The target was uroporphyrin-III C-methyltransferase, modelled with this sequence: MTVRCVKVHDLLHGDAGAGGASVLVDRLWPRGVKKEDLPHDEWLKDVAPSPELRTWFDHDAEKFGEFAKRYRQELDEGNDDVEKLERLAENGDVTLLYAAKDREINHAVVLADWLEKK

The starting binder was a nanobody with this sequence: EVQLVESGGGLVQPGGSLTLSCAASGFTVEDDDVAWYRQAPGKKRELVAGITPFDGTKYMDSVKGRFTISRDNAKNSVYLQMNSLRAEDTAVYYCATNDEESPWFYTVWGQGTLVTVSS

Predicted complex (target, then binder):
Amino acid sequence: MTVRCVKVHDLLHGDAGAGGASVLVDRLWPRGVKKEDLPHDEWLKDVAPSPELRTWFDHDAEKFGEFAKRYRQELDEGNDDVEKLERLAENGDVTLLYAAKDREINHAVVLADWLEKK
Amino acid sequence: EVQLVESGGGLVQPGGSLTLSCAASGFTVEDDDVAWYRQAPGKKRELVAGITPFDGTKYMDSVKGRFTISRDNAKNSVYLQMNSLRAEDTAVYYCATNDEESPWFYTVWGQGTLVTVSS
Repeated sequence: MTVRCVKVHDLLHGDAGAGGASVLVDRLWPRGVKKEDLPHDEWLKDVAPSPELRTWFDHDAEKFGEFAKRYRQELDEGNDDVEKLERLAENGDVTLLYAAKDREINHAVVLADWLEKK
Repeated sequence: EVQLVESGGGLVQPGGSLTLSCAASGFTVEDDDVAWYRQAPGKKRELVAGITPFDGTKYMDSVKGRFTISRDNAKNSVYLQMNSLRAEDTAVYYCATNDEESPWFYTVWGQGTLVTVSS
């Protein structure tokens, strides 16, 4: 399987495409995006980092290593949405949709790596 | 500018009801997540209820069956109907939404409205 990360606004602007199953992996809907404008196969809110972990991280690039470690621990504990995402990845390619501004320092990059190493 | 203004708090007896209102400006409640949080003195804020653009709702366990979140797109407002109120529901209630940079958790809050449940 191949897991890719695509920023929502890149998809909406035609600057990127989604392959396989497209899954929104943010806890909240992207600001300013009409629901009919973002085609997606699933919205799996509970694969996102816990609100507590995200608040602690606060986009601090120096914390990203520790954030990734703690987030992988949350993913290892699992939940219904994580299990569904794992099944999608087992059955084919997956595109993870995310809204964060930073394309390199975000939870979707960590999630993609976690899925590929399973 | 994204702004939220809560209203409808007050003093109510146990078993009573209140309706909280959240008037939004700078965004549309139709296309964004909105939630109610509450904070009792000395306690952390806790999620009470949330509603998605797809009308999906979520409630904390202790309020299920008693509280209902809803929205009115024409008035750009979100409501929390609170029934069968208990002393432990006493708190300042906040309406919340995310901003453009924070699709992970609620970052924009109103000033809060106090709900007191007392004999």

Residues are numbered sequentially along each chain, not by an antibody scheme. All structures and binding effects described here were predicted by computation, and none was measured in a laboratory.

The site centred on a target loop running from Asp26 to Lys34, where hydrophobic Leu28 and Trp29 lay among several basic residues. The nanobody's CDR1 met this loop, while CDR2 rested against target Trp29, Lys35 and Trp43. CDR3 ran along the loop and reached target Arg54, Lys101 and His107. Each step below was compared with the best design up to that point, called the parent.

The first step was Lys58→Glu in CDR2, where the lysine only grazed target Asp46. The mutation was predicted to strengthen binding, and the variant became the parent. Glu58 formed a salt bridge with target Arg27, and binder Phe105 gained packing against target Thr55. Reversing the charge probably helped by giving a nearby arginine an acidic partner.

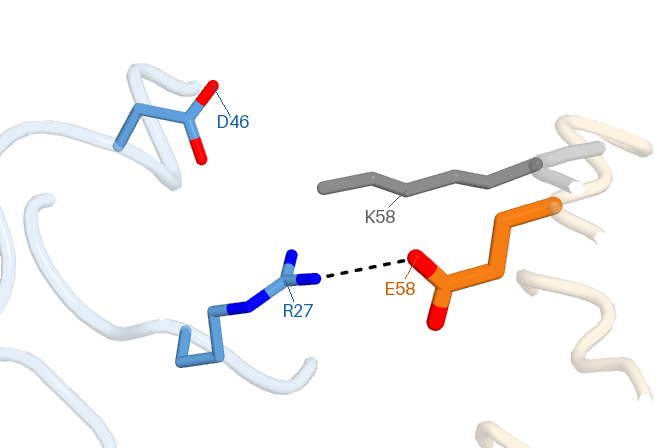
Lys58→Glu is shown with the old side chain in gray, the new one in orange, and target Arg27 and Asp46 in blue. Each close-up shows one of several predicted models, with close polar atoms joined by dashes; some don't hold up in repeat predictions, and the text doesn't count them.

Next came Glu101→Gly in CDR3. This glutamate had formed a salt bridge with target Lys101 in the starting model, but in the parent it merely brushed that lysine and target His59. The variant came out ahead in the prediction and was carried forward. Gly101 made only faint contact with target Ala99, Ala100 and Lys101, but binder Pro103 now packed against Ala100. A small, flexible residue may have let CDR3 settle closer to the surface.

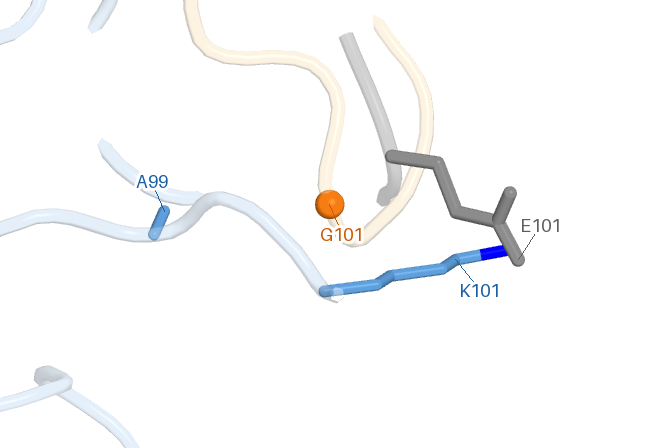
Glu101→Gly is shown beside target Ala99 and Lys101.

Asp32→Arg changed a CDR1 aspartate that packed against target Arg31, formed a salt bridge with it, and hydrogen-bonded to the backbone of target Gly32. Binding was predicted to weaken greatly, so the parent was kept. The variant could not be placed reliably on the target, leaving its contacts unknown. A long, positive side chain beside target Arg31 would plausibly have been repelled.

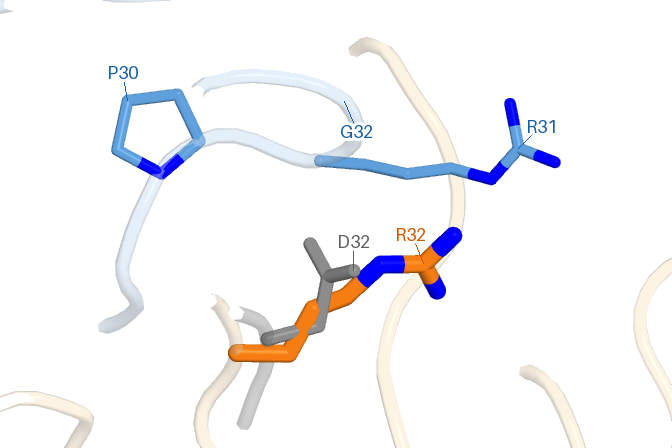
Asp32→Arg is shown with target Pro30, Arg31 and Gly32.

In CDR3, Tyr106→Phe removed the hydroxyl from a ring that rested on target Leu28. The mutation was predicted to be harmless but offered no clear gain, and it was not adopted. Phe106 rested on the same leucine, which suggested that the ring supplied the contact and the hydroxyl added little.

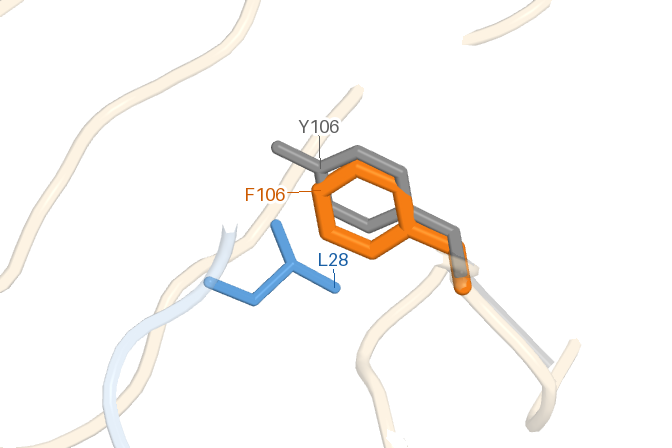
Tyr106→Phe is shown against target Leu28.

The next step, Asp33→Phe, replaced a CDR1 residue that lay against target Leu28 and hydrogen-bonded to the backbone of target Trp29. This variant fell far behind in the prediction and was dropped. No dependable model of the complex emerged. Phenylalanine could not have kept the side-chain hydrogen bond, and its ring may have been too large for a position so close to the target backbone.

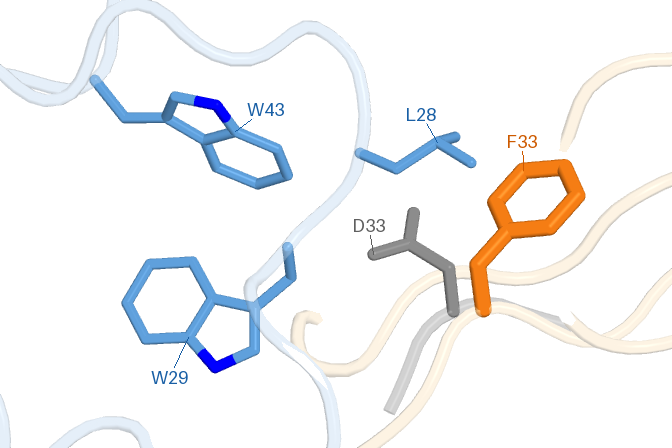
Asp33→Phe is shown with target Leu28, Trp29 and Trp43.

Asp32→Leu returned to the aspartate that paired with target Arg31 and bonded to the backbone of target Gly32. The mutation was predicted to be helpful, and it joined Glu58 and Gly101 in the parent. Leu32 gave up both polar interactions but still packed against Arg31, and the surrounding contacts shifted. Binder Val2 gained packing on that arginine, binder Phe27 moved from it to target Gly32, and binder Asp31 gained a hydrogen bond to the backbone of target Lys35. Meanwhile, binder Thr97 lost its hydrogen bond to Arg31, and binder Pro53 its packing on Lys35.

An arginine offers a hydrocarbon stem and a flat face as well as a charge. Nonpolar packing against these may have been worth more than a salt bridge competing with water, although the neighbouring adjustments could also have contributed.

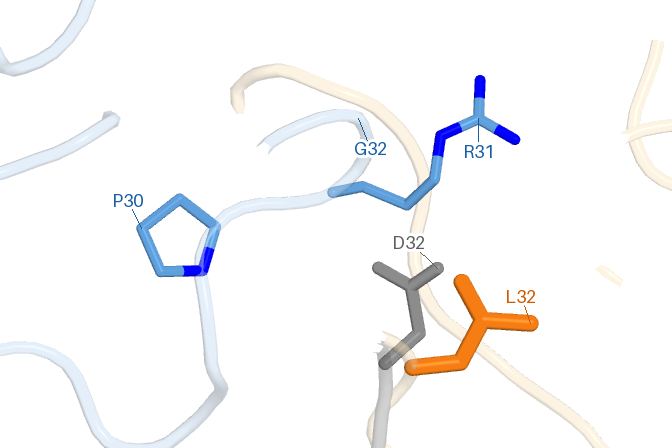
Asp32→Leu is shown beside target Pro30, Arg31 and Gly32.

Phe54→Tyr added a hydroxyl to the CDR2 ring nestled among target Trp29, Lys35 and Trp43. It was predicted to be very harmful and was set aside. Tyr54 kept those neighbours and added a hydrogen bond to target His40. Binder Pro53 regained its packing on Lys35, while binder Val2 lost its packing on target Arg31. These contacts did not readily explain so large a loss. One possibility was that the new bond failed to repay the cost of stripping water from the hydroxyl.

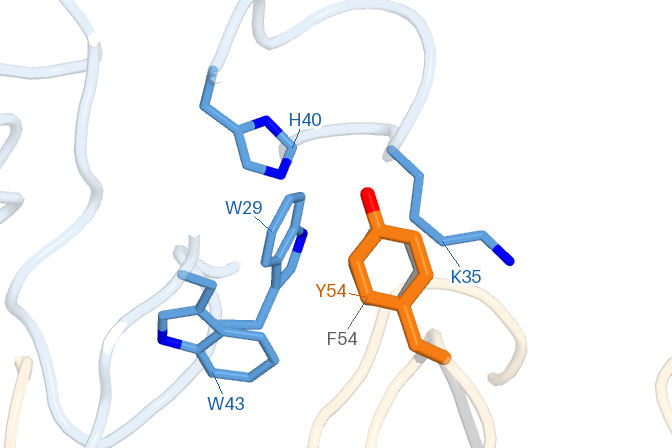
Phe54→Tyr is shown among target Trp29, Lys35, His40 and Trp43.

With Gly101→Lys, a long side chain entered the CDR3 position that lightly touched target Ala99, Ala100 and Lys101. The variant came out far behind in the prediction, and glycine stayed. The new lysine found no stable partner, and binder Pro103 lost its packing on Ala100, although binder Glu100 gained a salt bridge with target Arg31. Both glutamate and lysine had now fared worse than glycine, suggesting that a long side chain hindered the loop's fit. A positive charge near target Lys101 may have added to the penalty.

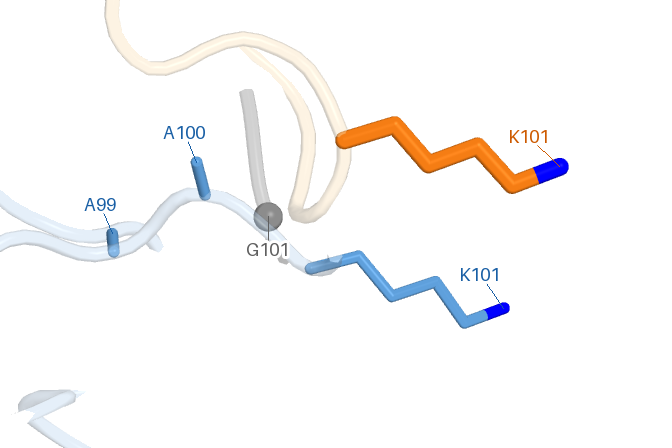
Gly101→Lys is shown with target Ala99, Ala100 and Lys101.

Phe105→Gln exchanged the CDR3 ring that packed against target Arg54 and Thr55 for a polar amide. The mutation was predicted to weaken binding sharply and was not kept. Gln105 only skimmed target Leu28 and His59. The adjacent binder residue, Trp104, also lost its packing on target Phe57 and Phe67 and its hydrogen bond to target His107. Phe105 therefore seemed to help position the tryptophan as well as making contacts of its own.

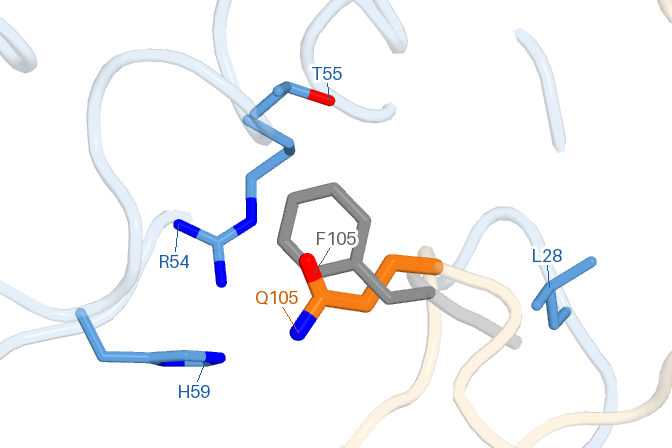
Phe105→Gln is shown with target Leu28, Arg54, Thr55 and His59.

Asp99→Tyr altered a CDR3 residue in only marginal contact with target Arg31. Predicted binding was much weaker, and the parent stood. The variant had no trustworthy bound arrangement, and the aspartate's slight contact did not account for the result. It may have supported the shape of CDR3, or the tyrosine may have lacked room.

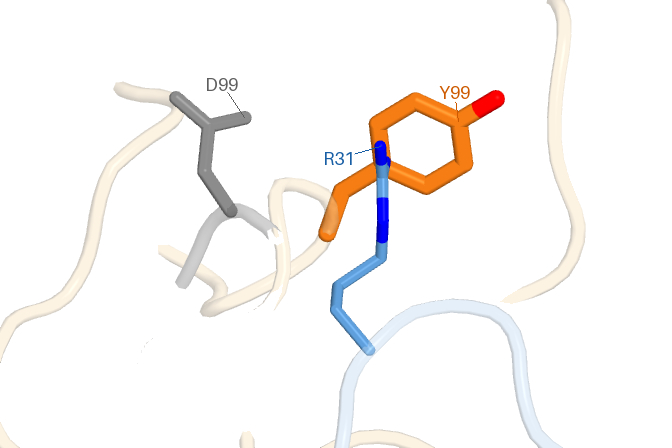
Asp99→Tyr is shown laid onto the parent's pose, near target Arg31.

Phe105→Leu put a smaller hydrophobic side chain in place of the ring lying on target Arg54 and Thr55. This variant came out behind in the prediction and was discarded. Leu105 packed against target Pro51 and Arg54. Elsewhere, binder Glu30 gained packing on target Lys35, and binder Phe54 on target His40. However, the salt bridge from binder Glu58 to target Arg27 disappeared, as did the packing of binder Pro103 and Trp104 on target Ala100 and Pro49, respectively. Leucine cost less than glutamine had, so hydrophobicity probably met part of the need, with the ring's size and shape supplying the rest.

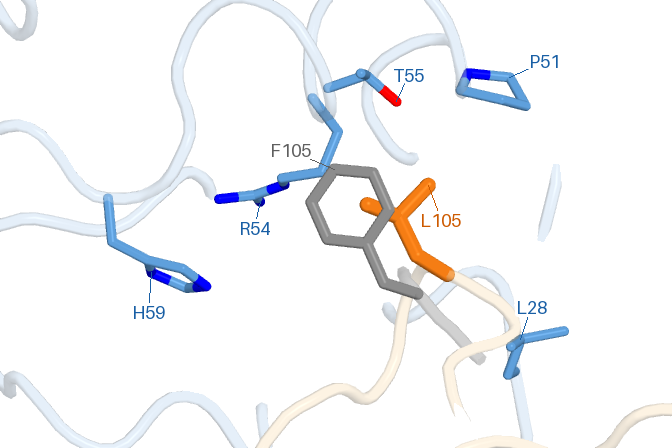
Phe105→Leu is shown with target Leu28, Pro51, Arg54, Thr55 and His59.

Glu100→Asp shortened a CDR3 side chain that made glancing contact with target His9, Arg31 and Lys101. The mutation was predicted to be very harmful, so glutamate remained. The modelling did not settle on a credible complex. Since the charge was unchanged and the original contacts were faint, the cause was unclear, though aspartate's shorter reach or different backbone preferences might have disturbed the loop.

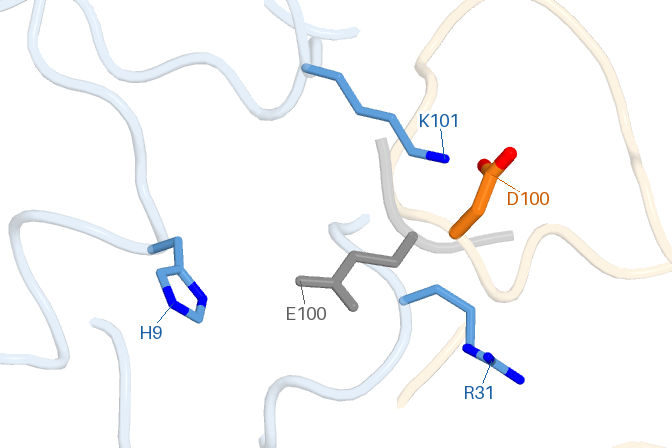
Glu100→Asp is shown superimposed on the parent's pose, with target His9, Arg31 and Lys101.

In CDR2, Thr52→Ile replaced a threonine that leaned on target Trp43. The prediction put the variant far behind, and it was not carried forward. Its position on the target was uncertain. Isoleucine kept threonine's branching but was larger and lacked the hydroxyl, so crowding beside the tryptophan or the loss of a polar group could have been responsible.

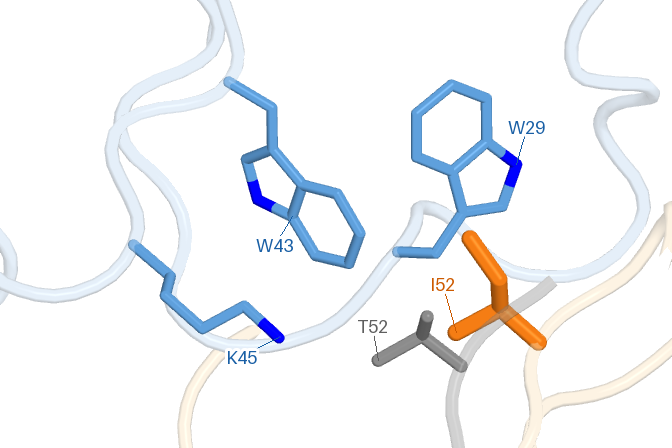
Thr52→Ile is shown with target Trp29, Trp43 and Lys45.

Pro53→Lys changed the neighbouring CDR2 residue, which packed against target Trp29 and hydrogen-bonded through its backbone to target Lys35. This was predicted to weaken binding severely, and proline was retained. No reliable contacts could be read for the variant. Lysine may have loosened a turn held by the proline ring while bringing a like charge close to target Lys35.

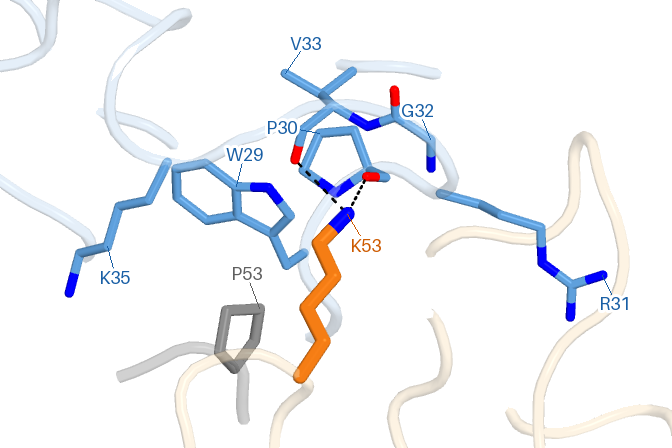
Pro53→Lys is shown beside target Trp29 through Val33 and Lys35.

Asp31→Gly removed a CDR1 side chain that packed against target Lys34 and hydrogen-bonded to the backbone of target Lys35, while lying near the like charge of target Glu36. The variant came out far behind in the prediction and was dropped. It yielded no convincing placement on the target. Any relief from repulsion was probably outweighed by the missing side-chain contacts or by added flexibility in CDR1.

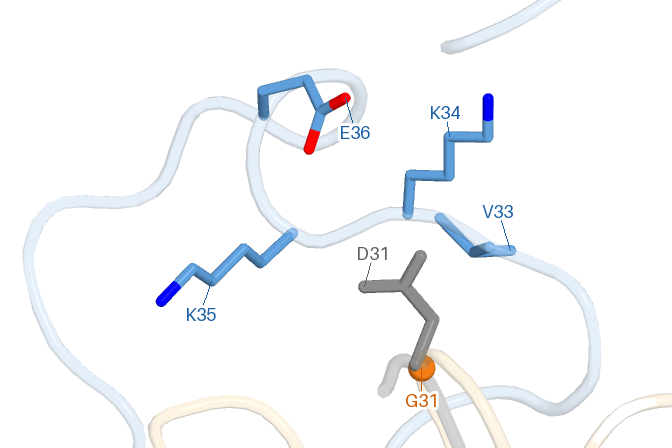
Asp31→Gly is shown with target Val33, Lys34, Lys35 and Glu36.

Pro53→Thr put a small, uncharged residue in place of the proline that met target Trp29 and Lys35. The mutation was predicted to be very harmful, leaving the parent unchanged. Here too the bound structure could not be assigned with confidence. Because both threonine and lysine fared badly, charge alone was an unlikely explanation, and the shared loss of proline's rigid ring seemed the better one.

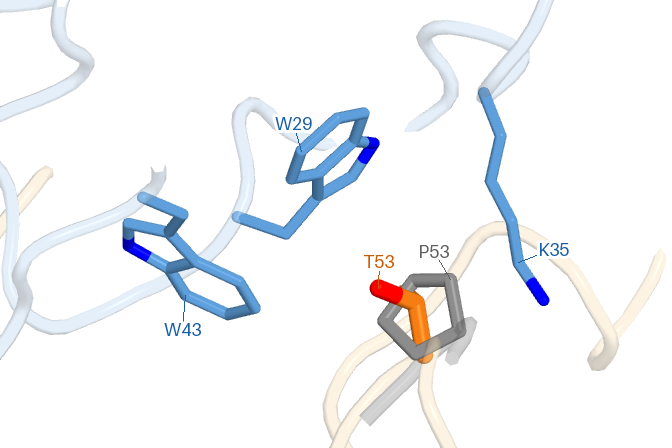
Pro53→Thr is shown with target Trp29, Lys35 and Trp43.

The best design overall carried Asp32→Leu + Lys58→Glu + Glu101→Gly. It came out far ahead of the starting nanobody in the prediction, and its interface was modelled with moderate confidence.

Its sequence was: EVQLVESGGGLVQPGGSLTLSCAASGFTVEDLDVAWYRQAPGKKRELVAGITPFDGTEYMDSVKGRFTISRDNAKNSVYLQMNSLRAEDTAVYYCATNDEGSPWFYTVWGQGTLVTVSS

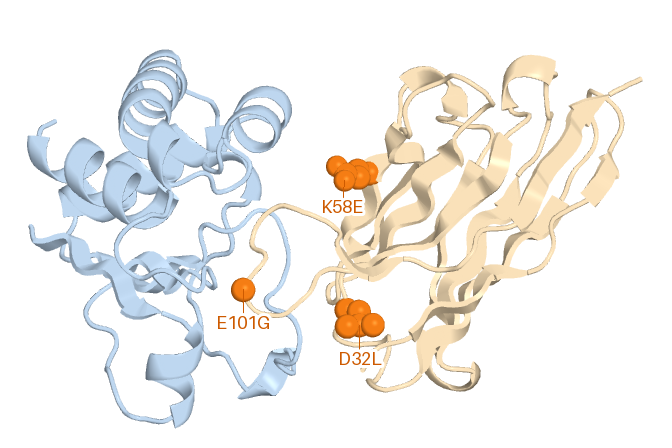
The final complex is shown with the target in pale blue, the binder in pale orange, and the side chains that differ from the start as orange spheres.

Taken together, the predictions favored a binder that combined hydrogen bonds to the target's backbone with closely fitted nonpolar packing. In CDR1, this meant aspartates at 31 and 33, bonded to the backbone of target Lys35 and Trp29, with leucine at 32 against target Arg31. In CDR2, it meant compact Thr52, rigid Pro53 and a plain phenyl ring at 54 on the patch formed by target Trp29 and Trp43, plus glutamate at 58 to pair with target Arg27.

In CDR3, the predictions favored glycine at 101, phenylalanine at 105 against target Arg54 and Thr55, and either tyrosine or phenylalanine at 106 against target Leu28. Binder Asn98, Pro103 and Trp104 also carried much of the modelled interface, although none was varied. Binder Asp99 and Glu100 were preferred to their replacements despite making little direct contact.

The changes to avoid, according to the predictions, were positive charge at binder positions 32, 53, 58 and 101, added hydrophobic bulk at 33, 52 and 99, and loss of the side chain at 31 or the rings at 53 and 105. Even an extra hydroxyl at 54 or a shorter acid at 100 was predicted to weaken binding greatly.